The target was a DUF3293 domain-containing protein from Xanthomonadaceae. Its binding site comprised an aromatic strand surface, an arginine-rich rim and an adjoining helix.

Target sequence: MNDQHSIDDARLITLLHAYLAARYRWQSRSDWHDVVIGLPTPGLDLRYPDASSYGLLSAWNPQSDVRAPTENRRADKALEAELAATGLPCIPAFASAADRSWREPSWIVFGMQVEAFDALARRFGQLGTLWWRRESPVRLRMDARRPEGLEGDSDVDWLR

Starting 71-residue minibinder: VEKLSREEILKLFRSYAKLVLKEGFTEISEDEVSDVNYTMEYKPPDDSDEAVKEYLEEFKKILKEEGVKII

Here is the predicted structure of the unmutated complex.
């Protein structure tokens, strides 16, 4: 029996580059606004003066493996319910490929400790997430070991 | 999640259409329209299947008005 469950380095590098190039957005009452890896989010800081930190994650397509829309929506409802149970504020967000070939309805949760945020993302099978402190640059978090031979990126955290 | 009026939801649709144009695209897929509309389903007072279909049609109308073609 062949039990292969590791993501190989080539796929991991491909996904890393896709996540770095992706377009992330949050919404105010009337507008969509950008979240840019490597930059702070002054719009969020201004609108949410009590937020100490932000975490952006999705329940869509775990491990970037495409699945039926009904499965993704079901997982998204489960994620929304878990976030509601924390009592922490959250808002809808949205991620898309730079070429618009894929989309992931997402959430930004405010004030979640990074360890809890990573555990939540792992439970939903999410390889890449964003997390940052107010006034600090947005960081990409990869729930994997950094591939051997890949140069470090100052905006990326490897969690394994 | 903060509830929004119908007018605010339509403004978000128009903002999204303008965002697409700002990013250098004049076309979006039916799937993208559906997924963006999905992000609104948490917000309206009436989120029935009928209401969601009506918002989807309004979003398509707004995209056309802003010059974004659905493919």
């Amino acid at each position: 029996m062949n039990d292969q469950h590791s993501i190989d380095d080539a796929r991991l590098i491909t996904l890393l580059h896709a996540y770095l190039a992706a377009r992330y957005r949050w919404q105010s009452r009337s507008d969509w606004h950008d979240v840019v890896i490597g930059l702070p989010t002054p719009g969020l800081d201004l609108r949410y003066p009590d937020a100490s930190s932000y975490g952006l994650l999705s329940a869509w397509n775990p491990q970037s493996d495409v699945r039926a829309p009904t499965e993704n929506r079901r997982a998204d409802k489960a994620l929304e319910a878990e976030l509601a149970a924390t009592g922490l504020p959250c808002i809808p967000a949205f991620a898309s490929a730079a070429d618009r070939s894929w989309r992931e309805p997402s959430w930004i949760v405010f004030g979640m400790q990074v360890e809890a945020f990573d555990a939540l993302a792992r439970r939903f099978g999410q390889l890449g997430t964003l997390w940052w402190r107010r006034e600090s640059p947005v960081r990409l978090r990869m729930d994997a070991r950094r591939p051997e031979g890949l140069e470090g990126d100052s905006d990326v955290d490897w969690l394994r | 999640v903060e509830k929004l009026s119908r007018e605010e939801i339509l403004k978000l649709f128009r903002s999204y259409a303008k965002l697409v144009l700002k990013e250098g695209f004049t076309e979006i897929s039916e799937d993208e329209v559906s997924d963006v509309n999905y992000t609104m389903e948490y917000k309206p007072p009436d989120d029935s299947d009928e209401a969601v279909k009506e918002y989807l049609e309004e979003f398509k109308k707004i995209l056309k008005e802003e010059g974004v073609k659905i493919i």

All structures and outcomes were computed predictions, and none came from an assay. Every mutation was in the binder, and each trial was compared with the working design, the best so far.

## Trial 1: Val52Thr

Val52, in binder helix 3, had no steady target contact. Checked in silico, Val52Thr looked like a large downgrade. Threonine also stayed clear of the target, so direct contacts offered no explanation; its hydroxyl may have disturbed the binder's own packing.

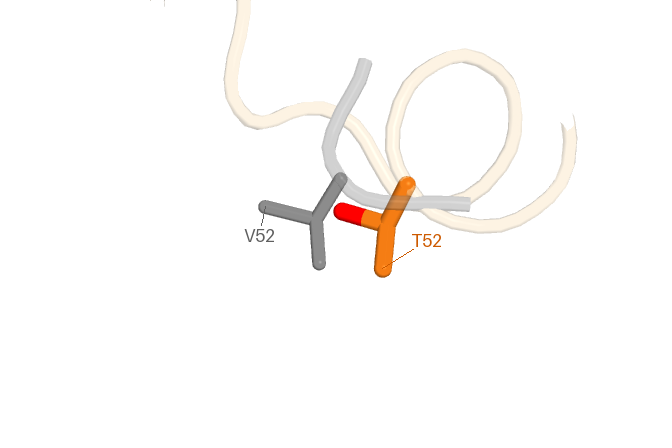
Val52Thr, with the old side chain gray and the new one orange; target residues, blue in close-ups, are too distant to appear. These views use one predicted model apiece and draw its polar contacts as dashes; the text goes by what most predictions agree on, which may be fewer bonds.

## Trial 2: Ser5Thr

Ser5, in the binder's opening loop, made no lasting target contact. Following Ser5Thr, predicted binding was greatly reduced. The variant could not be placed reliably, and the contacts did not reveal why.

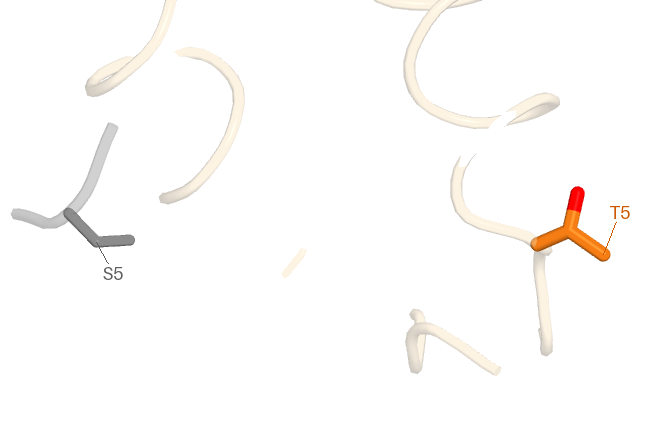
Ser5Thr overlaid on the earlier pose, with no target residue nearby.

## Trial 3: Leu12Tyr, Phe25Gln, Tyr38Val

Leu12, in helix 1, lay against target Gln27 and Arg29 to Asp31, and loop residue Phe25 against target Asp99 and Arg100. Tyr38, in helix 2, touched target Trp60, Arg73 and Pro105 and hydrogen-bonded to Asp76.

With all three mutations in the binder, predicted affinity fell steeply. The pose shifted: Tyr12 met target Trp32 and Phe94, Gln25 hydrogen-bonded to Arg100, and Val38 lost the Asp76 bond. Crowding at position 12 and lost aromatic packing were both plausible causes.

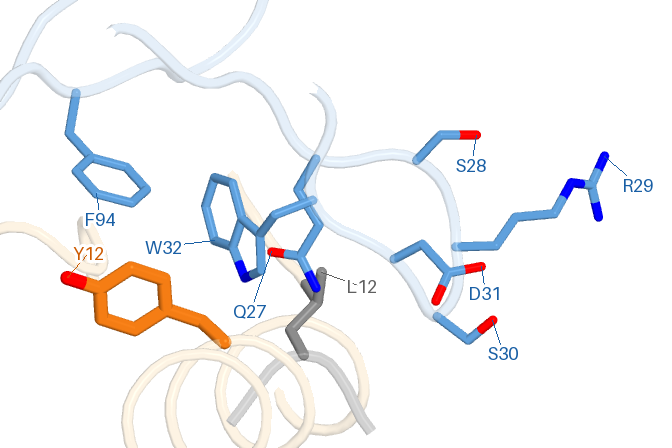
Leu12Tyr with target Gln27 to Trp32 and Phe94.

## Trial 4: Val1Ile, Lys11Gln, Tyr38His

Val1 rested on target Pro92 and Trp107, Lys11 touched target Ser30, and Tyr38 reached across to target Trp60 and Asp76. With these mutations, modelled binding went far down. Gln11 kept Ser30, but Ile1 retained only Trp107 and His38 only Arg73. Histidine was perhaps too short to span tyrosine's site.

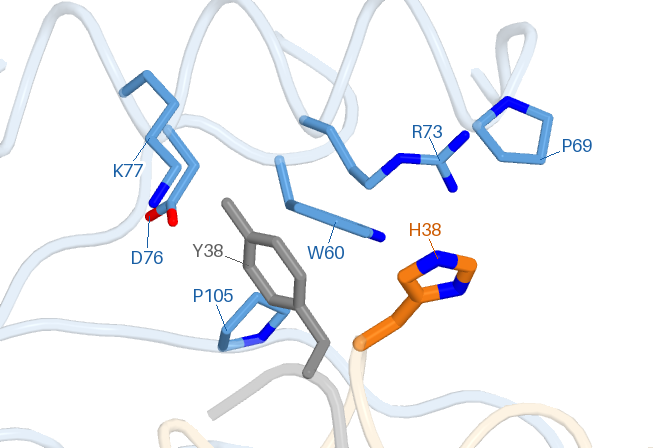
Tyr38His with target Trp60, Arg73, Asp76 and Pro105.

## Trial 5: Tyr38Asp, Thr39Leu, Lys43Ser

Along helix 2, Tyr38 bonded to target Asp76, Thr39 touched target Phe94 and Pro105, and Lys43 met target Gln27 and Pro92. The variant's predicted affinity decreased. Leu39 added contact with target Trp32, but Asp38 and Ser43 no longer engaged the target, probably outweighing that gain.

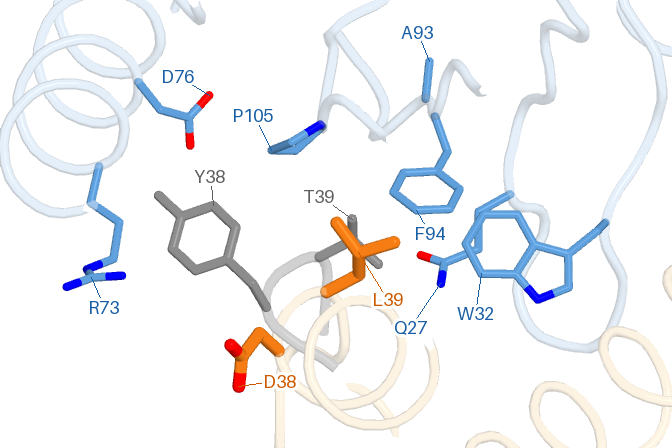
Thr39Leu and Tyr38Asp with target Trp32, Asp76, Phe94 and Pro105.

## Trial 6: Lys11Ser, Glu41Val, Tyr42Glu

Lys11 touched target Ser30, and Glu41 formed a salt bridge with target Arg73. Tyr42 bonded to target Asp76 and leaned on Lys77, Glu80 and Trp107.

According to the model, these mutations likely had no net effect on binding, and they were not kept. Glu42 took over the Arg73 bridge, Ser11 bonded to the Ser30 backbone, and binder Lys43 reached target Asp76 and Trp107, apparently compensating for the tyrosine.

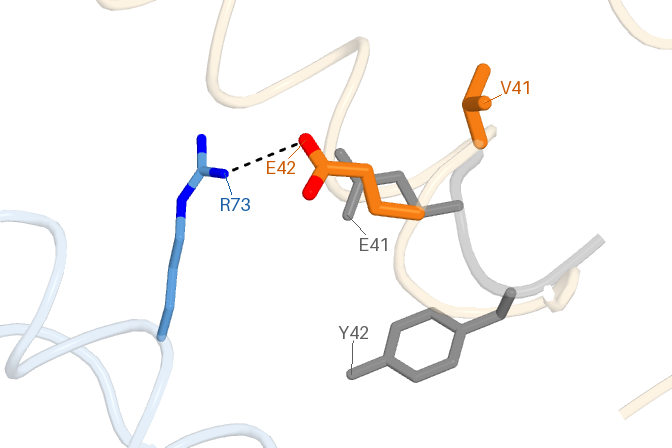
Tyr42Glu and Glu41Val with target Arg73, the old binder overlaid on the new pose.

## Trial 7: Glu8Lys, Tyr16Phe, Glu23Ala

In helix 1, Glu8 paired with target Arg29, and Glu23 with target Arg23, Arg25 and Arg100. Tyr16 lay on target Trp32 and Phe94 and hydrogen-bonded to Arg100. Evaluated in silico, the trio looked like a severe downgrade. No dependable pose emerged, possibly because two carboxylates and a hydroxyl that complemented the arginines had gone together.

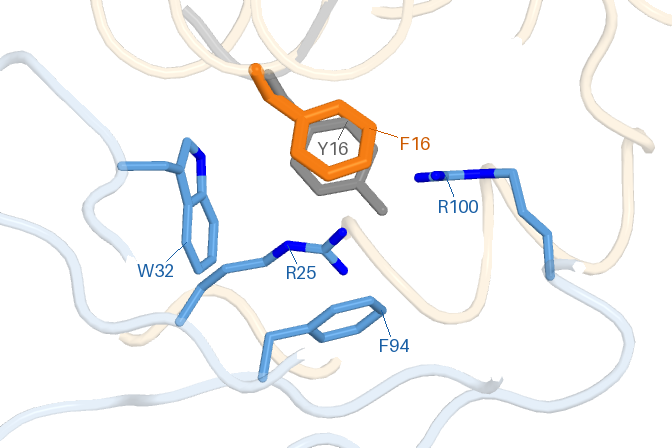
Tyr16Phe overlaid on the earlier pose, with target Arg25, Trp32, Phe94 and Arg100.

## Trial 8: Asp35Leu

Asp35, in helix 2, touched target Phe94 and formed a salt bridge with Arg103. Following Asp35Leu, predicted binding was essentially unaltered, and aspartate was retained. Leucine nestled among target Trp60, Phe94, Arg103 and Pro105, suggesting that nonpolar packing could substitute for the charge pair.

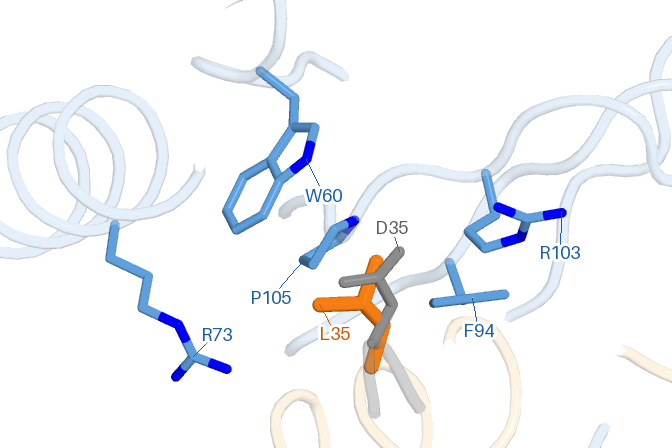
Asp35Leu with target Trp60, Phe94, Arg103 and Pro105.

## Trial 9: Glu2Leu, Leu12Tyr, Val36Phe

Glu2 paired with target Arg29, Leu12 lined the target's Arg29 loop, and Val36 touched target Phe94. When these mutations were introduced, computed affinity fell sharply. Phe36 kept Phe94, but the binder moved, leaving Leu2 on target Ile91 and Tyr12 on Gln27 and Trp32. This second shift with Tyr12 suggested that its ring fitted the loop poorly.

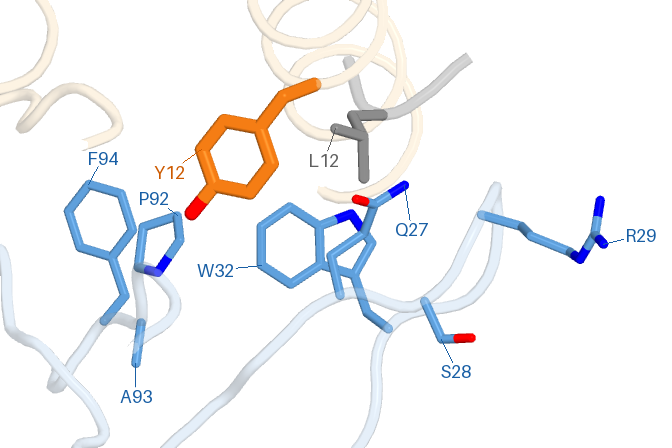
Leu12Tyr with target Gln27, Arg29, Trp32 and Phe94.

## Trial 10: Ile28Asp, Glu32His, Tyr42Trp

Ile28, on the binder's strand, grazed target Arg100, with which Glu32 formed a salt bridge. Tyr42 bonded to target Asp76. Modelled binding went down heavily with these mutations. The complex could not be placed with confidence; losing the bridge or burying a charge at position 28 might have contributed.

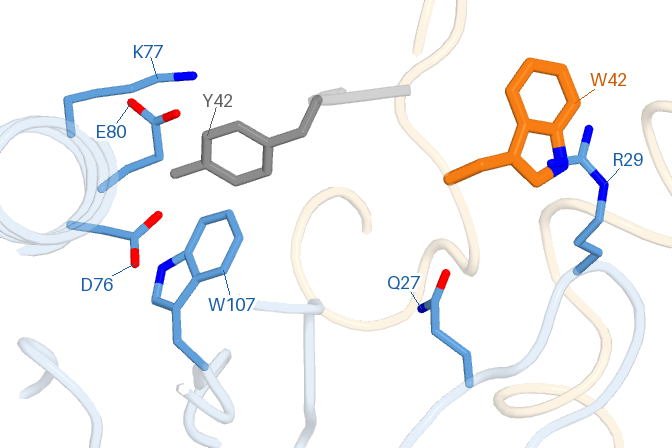
Tyr42Trp overlaid on the earlier pose, with target Asp76, Lys77, Glu80 and Trp107.

## Trial 11: Ser29Pro, Ser34Ala, Lys43Phe

Ser29, on the strand, brushed target Arg103, and Ser34, in helix 2, brushed target Arg73. Lys43 hydrogen-bonded to target Gln27 and touched Pro92. The variant's predicted affinity increased, and it became the working design.

Phe43 lay against Gln27 and Pro92, and binder Tyr42 also reached Pro92, while Pro29 and Ala34 stayed peripheral. A ring may have suited this uncharged patch, although proline's rigidity or alanine's preference for helices could equally have helped.

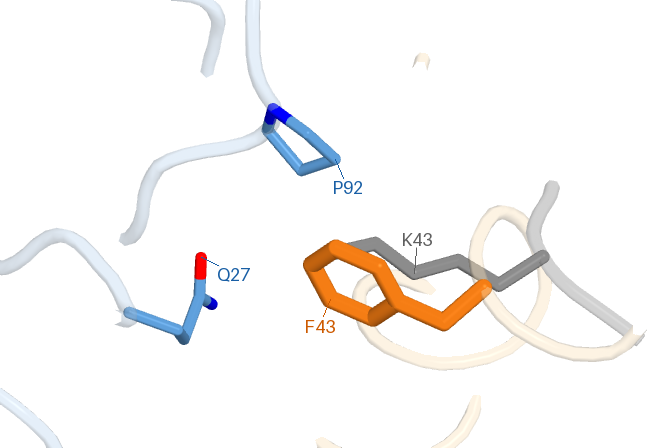
Lys43Phe with target Gln27 and Pro92.

## Trial 12: Lys3Arg, Leu19His, Tyr42Trp

Lys3 now only skimmed target Arg29, Leu19 rested on target Arg25 and Trp32, and Tyr42 hydrogen-bonded to target Asp76 and Lys77. By the model's account, these mutations likely diminished binding greatly. Arg3 bonded to Arg29 through its backbone, His19 bonded to target Asp31 and Trp32, and Trp42 kept Asp76 but lost Lys77. Binder Met40 left Trp32, hinting that the larger rings hindered close seating.

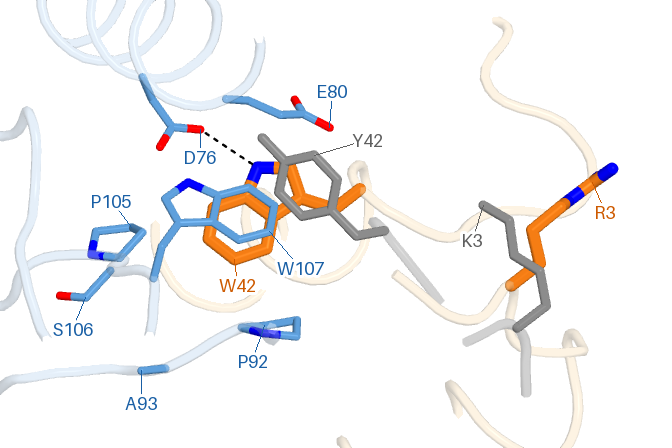
Tyr42Trp and Lys3Arg with target Asp76, Pro92, Pro105 and Trp107.

## Trial 13: Val1Ser, Lys3Asn, Glu8Lys

Val1 lay on target Pro92 and Trp107, Lys3 skimmed target Arg29, and Glu8 paired with that arginine. In silico, the combination looked like a major downgrade. Ser1 made only glancing contact, Asn3 had no steady partner, and Lys8 put a positive charge beside Arg29. Repulsion and lost packing probably both mattered.

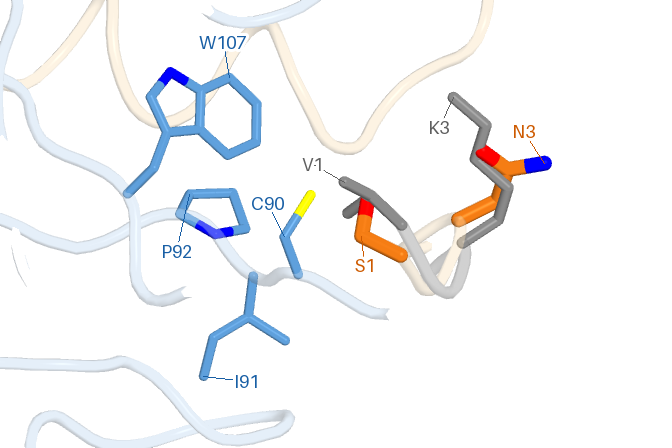
Val1Ser and Lys3Asn with target Cys90, Ile91, Pro92 and Trp107.

## Trial 14: Lys3Val, Phe25Val, Glu32Ala

Lys3 lay at the edge of target Arg29, Phe25 covered target Asp99 and Arg100, and Glu32 paired with Arg100. Following these mutations, predicted binding was drastically reduced. No reliable pose was found, perhaps because Arg100 had lost both an aromatic neighbor and a countercharge.

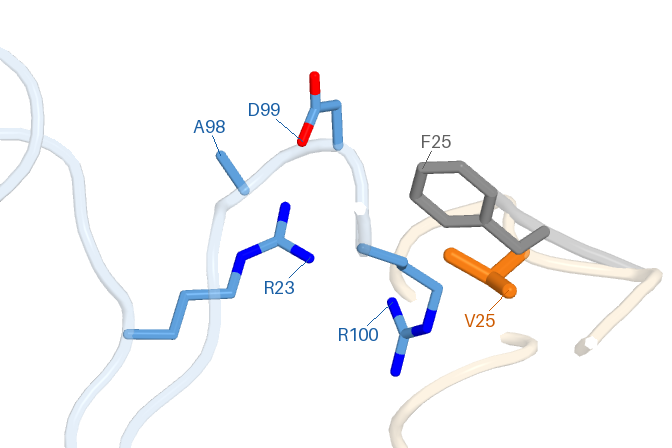
Phe25Val overlaid on the earlier pose, with target Ala98, Asp99 and Arg100.

## Trial 15: Pro44Met

Pro44, just beyond helix 2, had no persistent target contact. With Pro44Met in the binder, predicted affinity rose, and the mutation joined the working design. Methionine did not engage the target either, leaving the gain unexplained by contacts. Releasing proline's backbone constraint may have let the helix end settle.

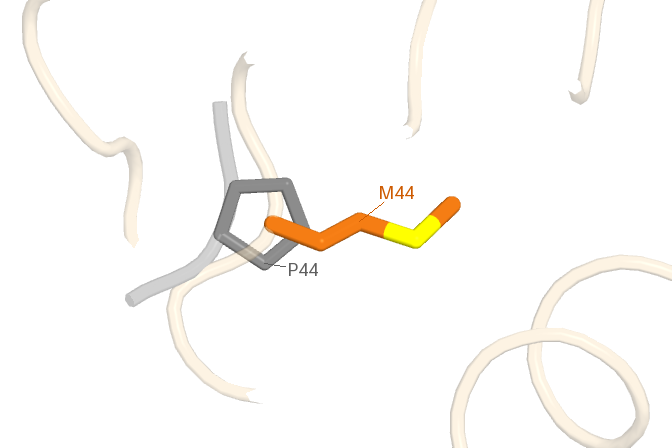
Pro44Met, with no target residue close enough to draw.

## Trial 16: Val36Met, Thr39Phe, Tyr42Ala

Val36 touched target Trp32 and Phe94, Thr39 touched Phe94, and Tyr42 spanned target Asp76 to Trp107. Modelled binding stayed about level with these mutations, which were not adopted. Met36 kept valine's partners, while Phe39 spread over target Trp32 and Pro92 to Phe94. That packing may have offset Ala42 retaining only Pro92, and the loss of the Arg29 salt bridges.

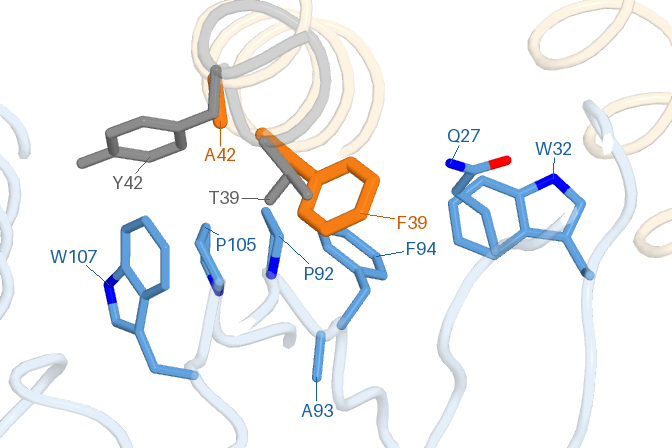
Thr39Phe and Tyr42Ala with target Trp32, Pro92, Phe94 and Trp107.

## Trial 17: Val36Leu, Tyr38Ser, Tyr42Pro

Val36 sat on target Trp32 and Phe94, and both tyrosines bonded to target Asp76. The variant's predicted affinity decreased steeply. Leu36 preserved its position's contacts, but Ser38 merely grazed target Arg73 and Pro42 kept only Trp107. Removing both rings probably loosened the fit, and proline may have distorted helix 2.

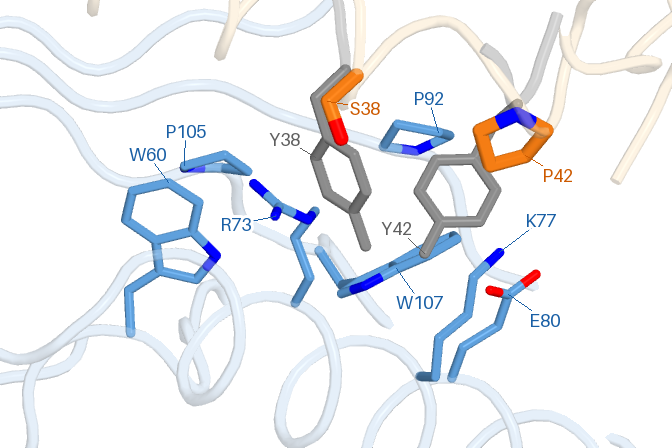
Tyr42Pro and Tyr38Ser with target Trp60, Arg73, Lys77 and Trp107.

## Trial 18: Leu19Gln

Leu19, in helix 1, leaned on target Arg25 and Trp32. The model indicated that Leu19Gln likely had little effect on binding, and leucine stayed. Glutamine hydrogen-bonded to target Arg23, Arg25, Asp31 and the Trp32 backbone, apparently an even exchange for the packing.

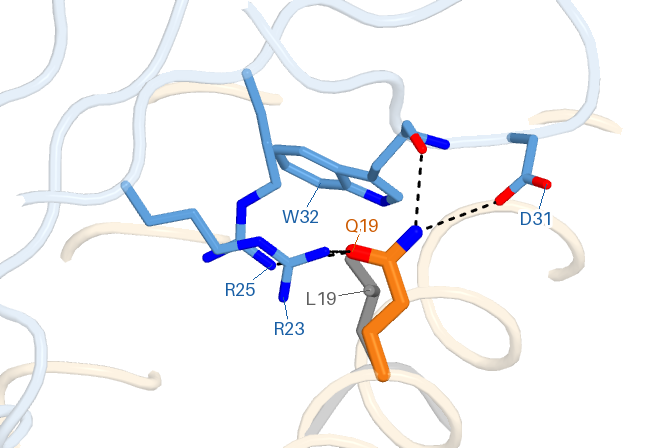
Leu19Gln with target Arg23, Arg25, Asp31 and Trp32.

## The final design and the target's preferences

The best design, from trial 15, carried Ser29Pro, Ser34Ala, Lys43Phe and Pro44Met. It had a confidently modelled interface and was predicted to bind far better than the start.

Final sequence: VEKLSREEILKLFRSYAKLVLKEGFTEIPEDEVADVNYTMEYFMPDDSDEAVKEYLEEFKKILKEEGVKII

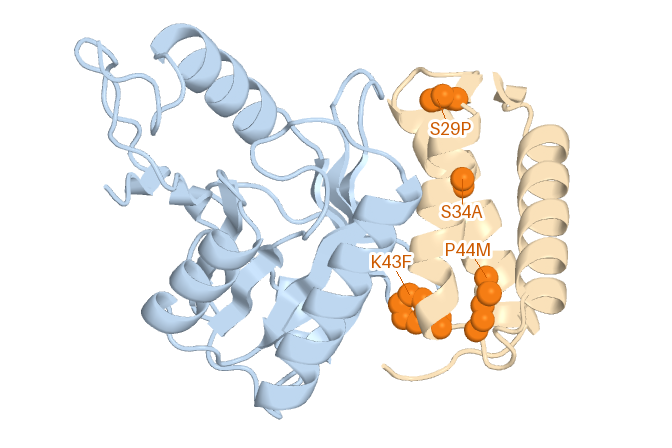
The final complex, with the target pale blue, the binder pale orange and mutated side chains as orange spheres.

The predictions favored a nonpolar center with acidic edges, although grouped mutations left most individual contributions uncertain. Binder Tyr16, Val36, Thr39 and Met40 covered target Trp32 and Phe94, while Val1 and Phe43 met target Pro92. Binder Glu8, Glu23 and Glu32 complemented the target's arginines, with Phe25 shielding Arg100. Leucine suited position 12, and tyrosine position 38, where every replacement accompanied a predicted loss.

Position 19 accepted leucine or glutamine, and position 35 aspartate or leucine. Tyr42 appeared replaceable when neighbors supplied new contacts.

The predictions argued against tyrosine at 12, lysine at 8, tryptophan or proline at 42, and stripping away the partners of target Arg100. Positions outside the interface also needed care: the models favored methionine over proline at 44 and strongly disfavored threonine at 5 or 52.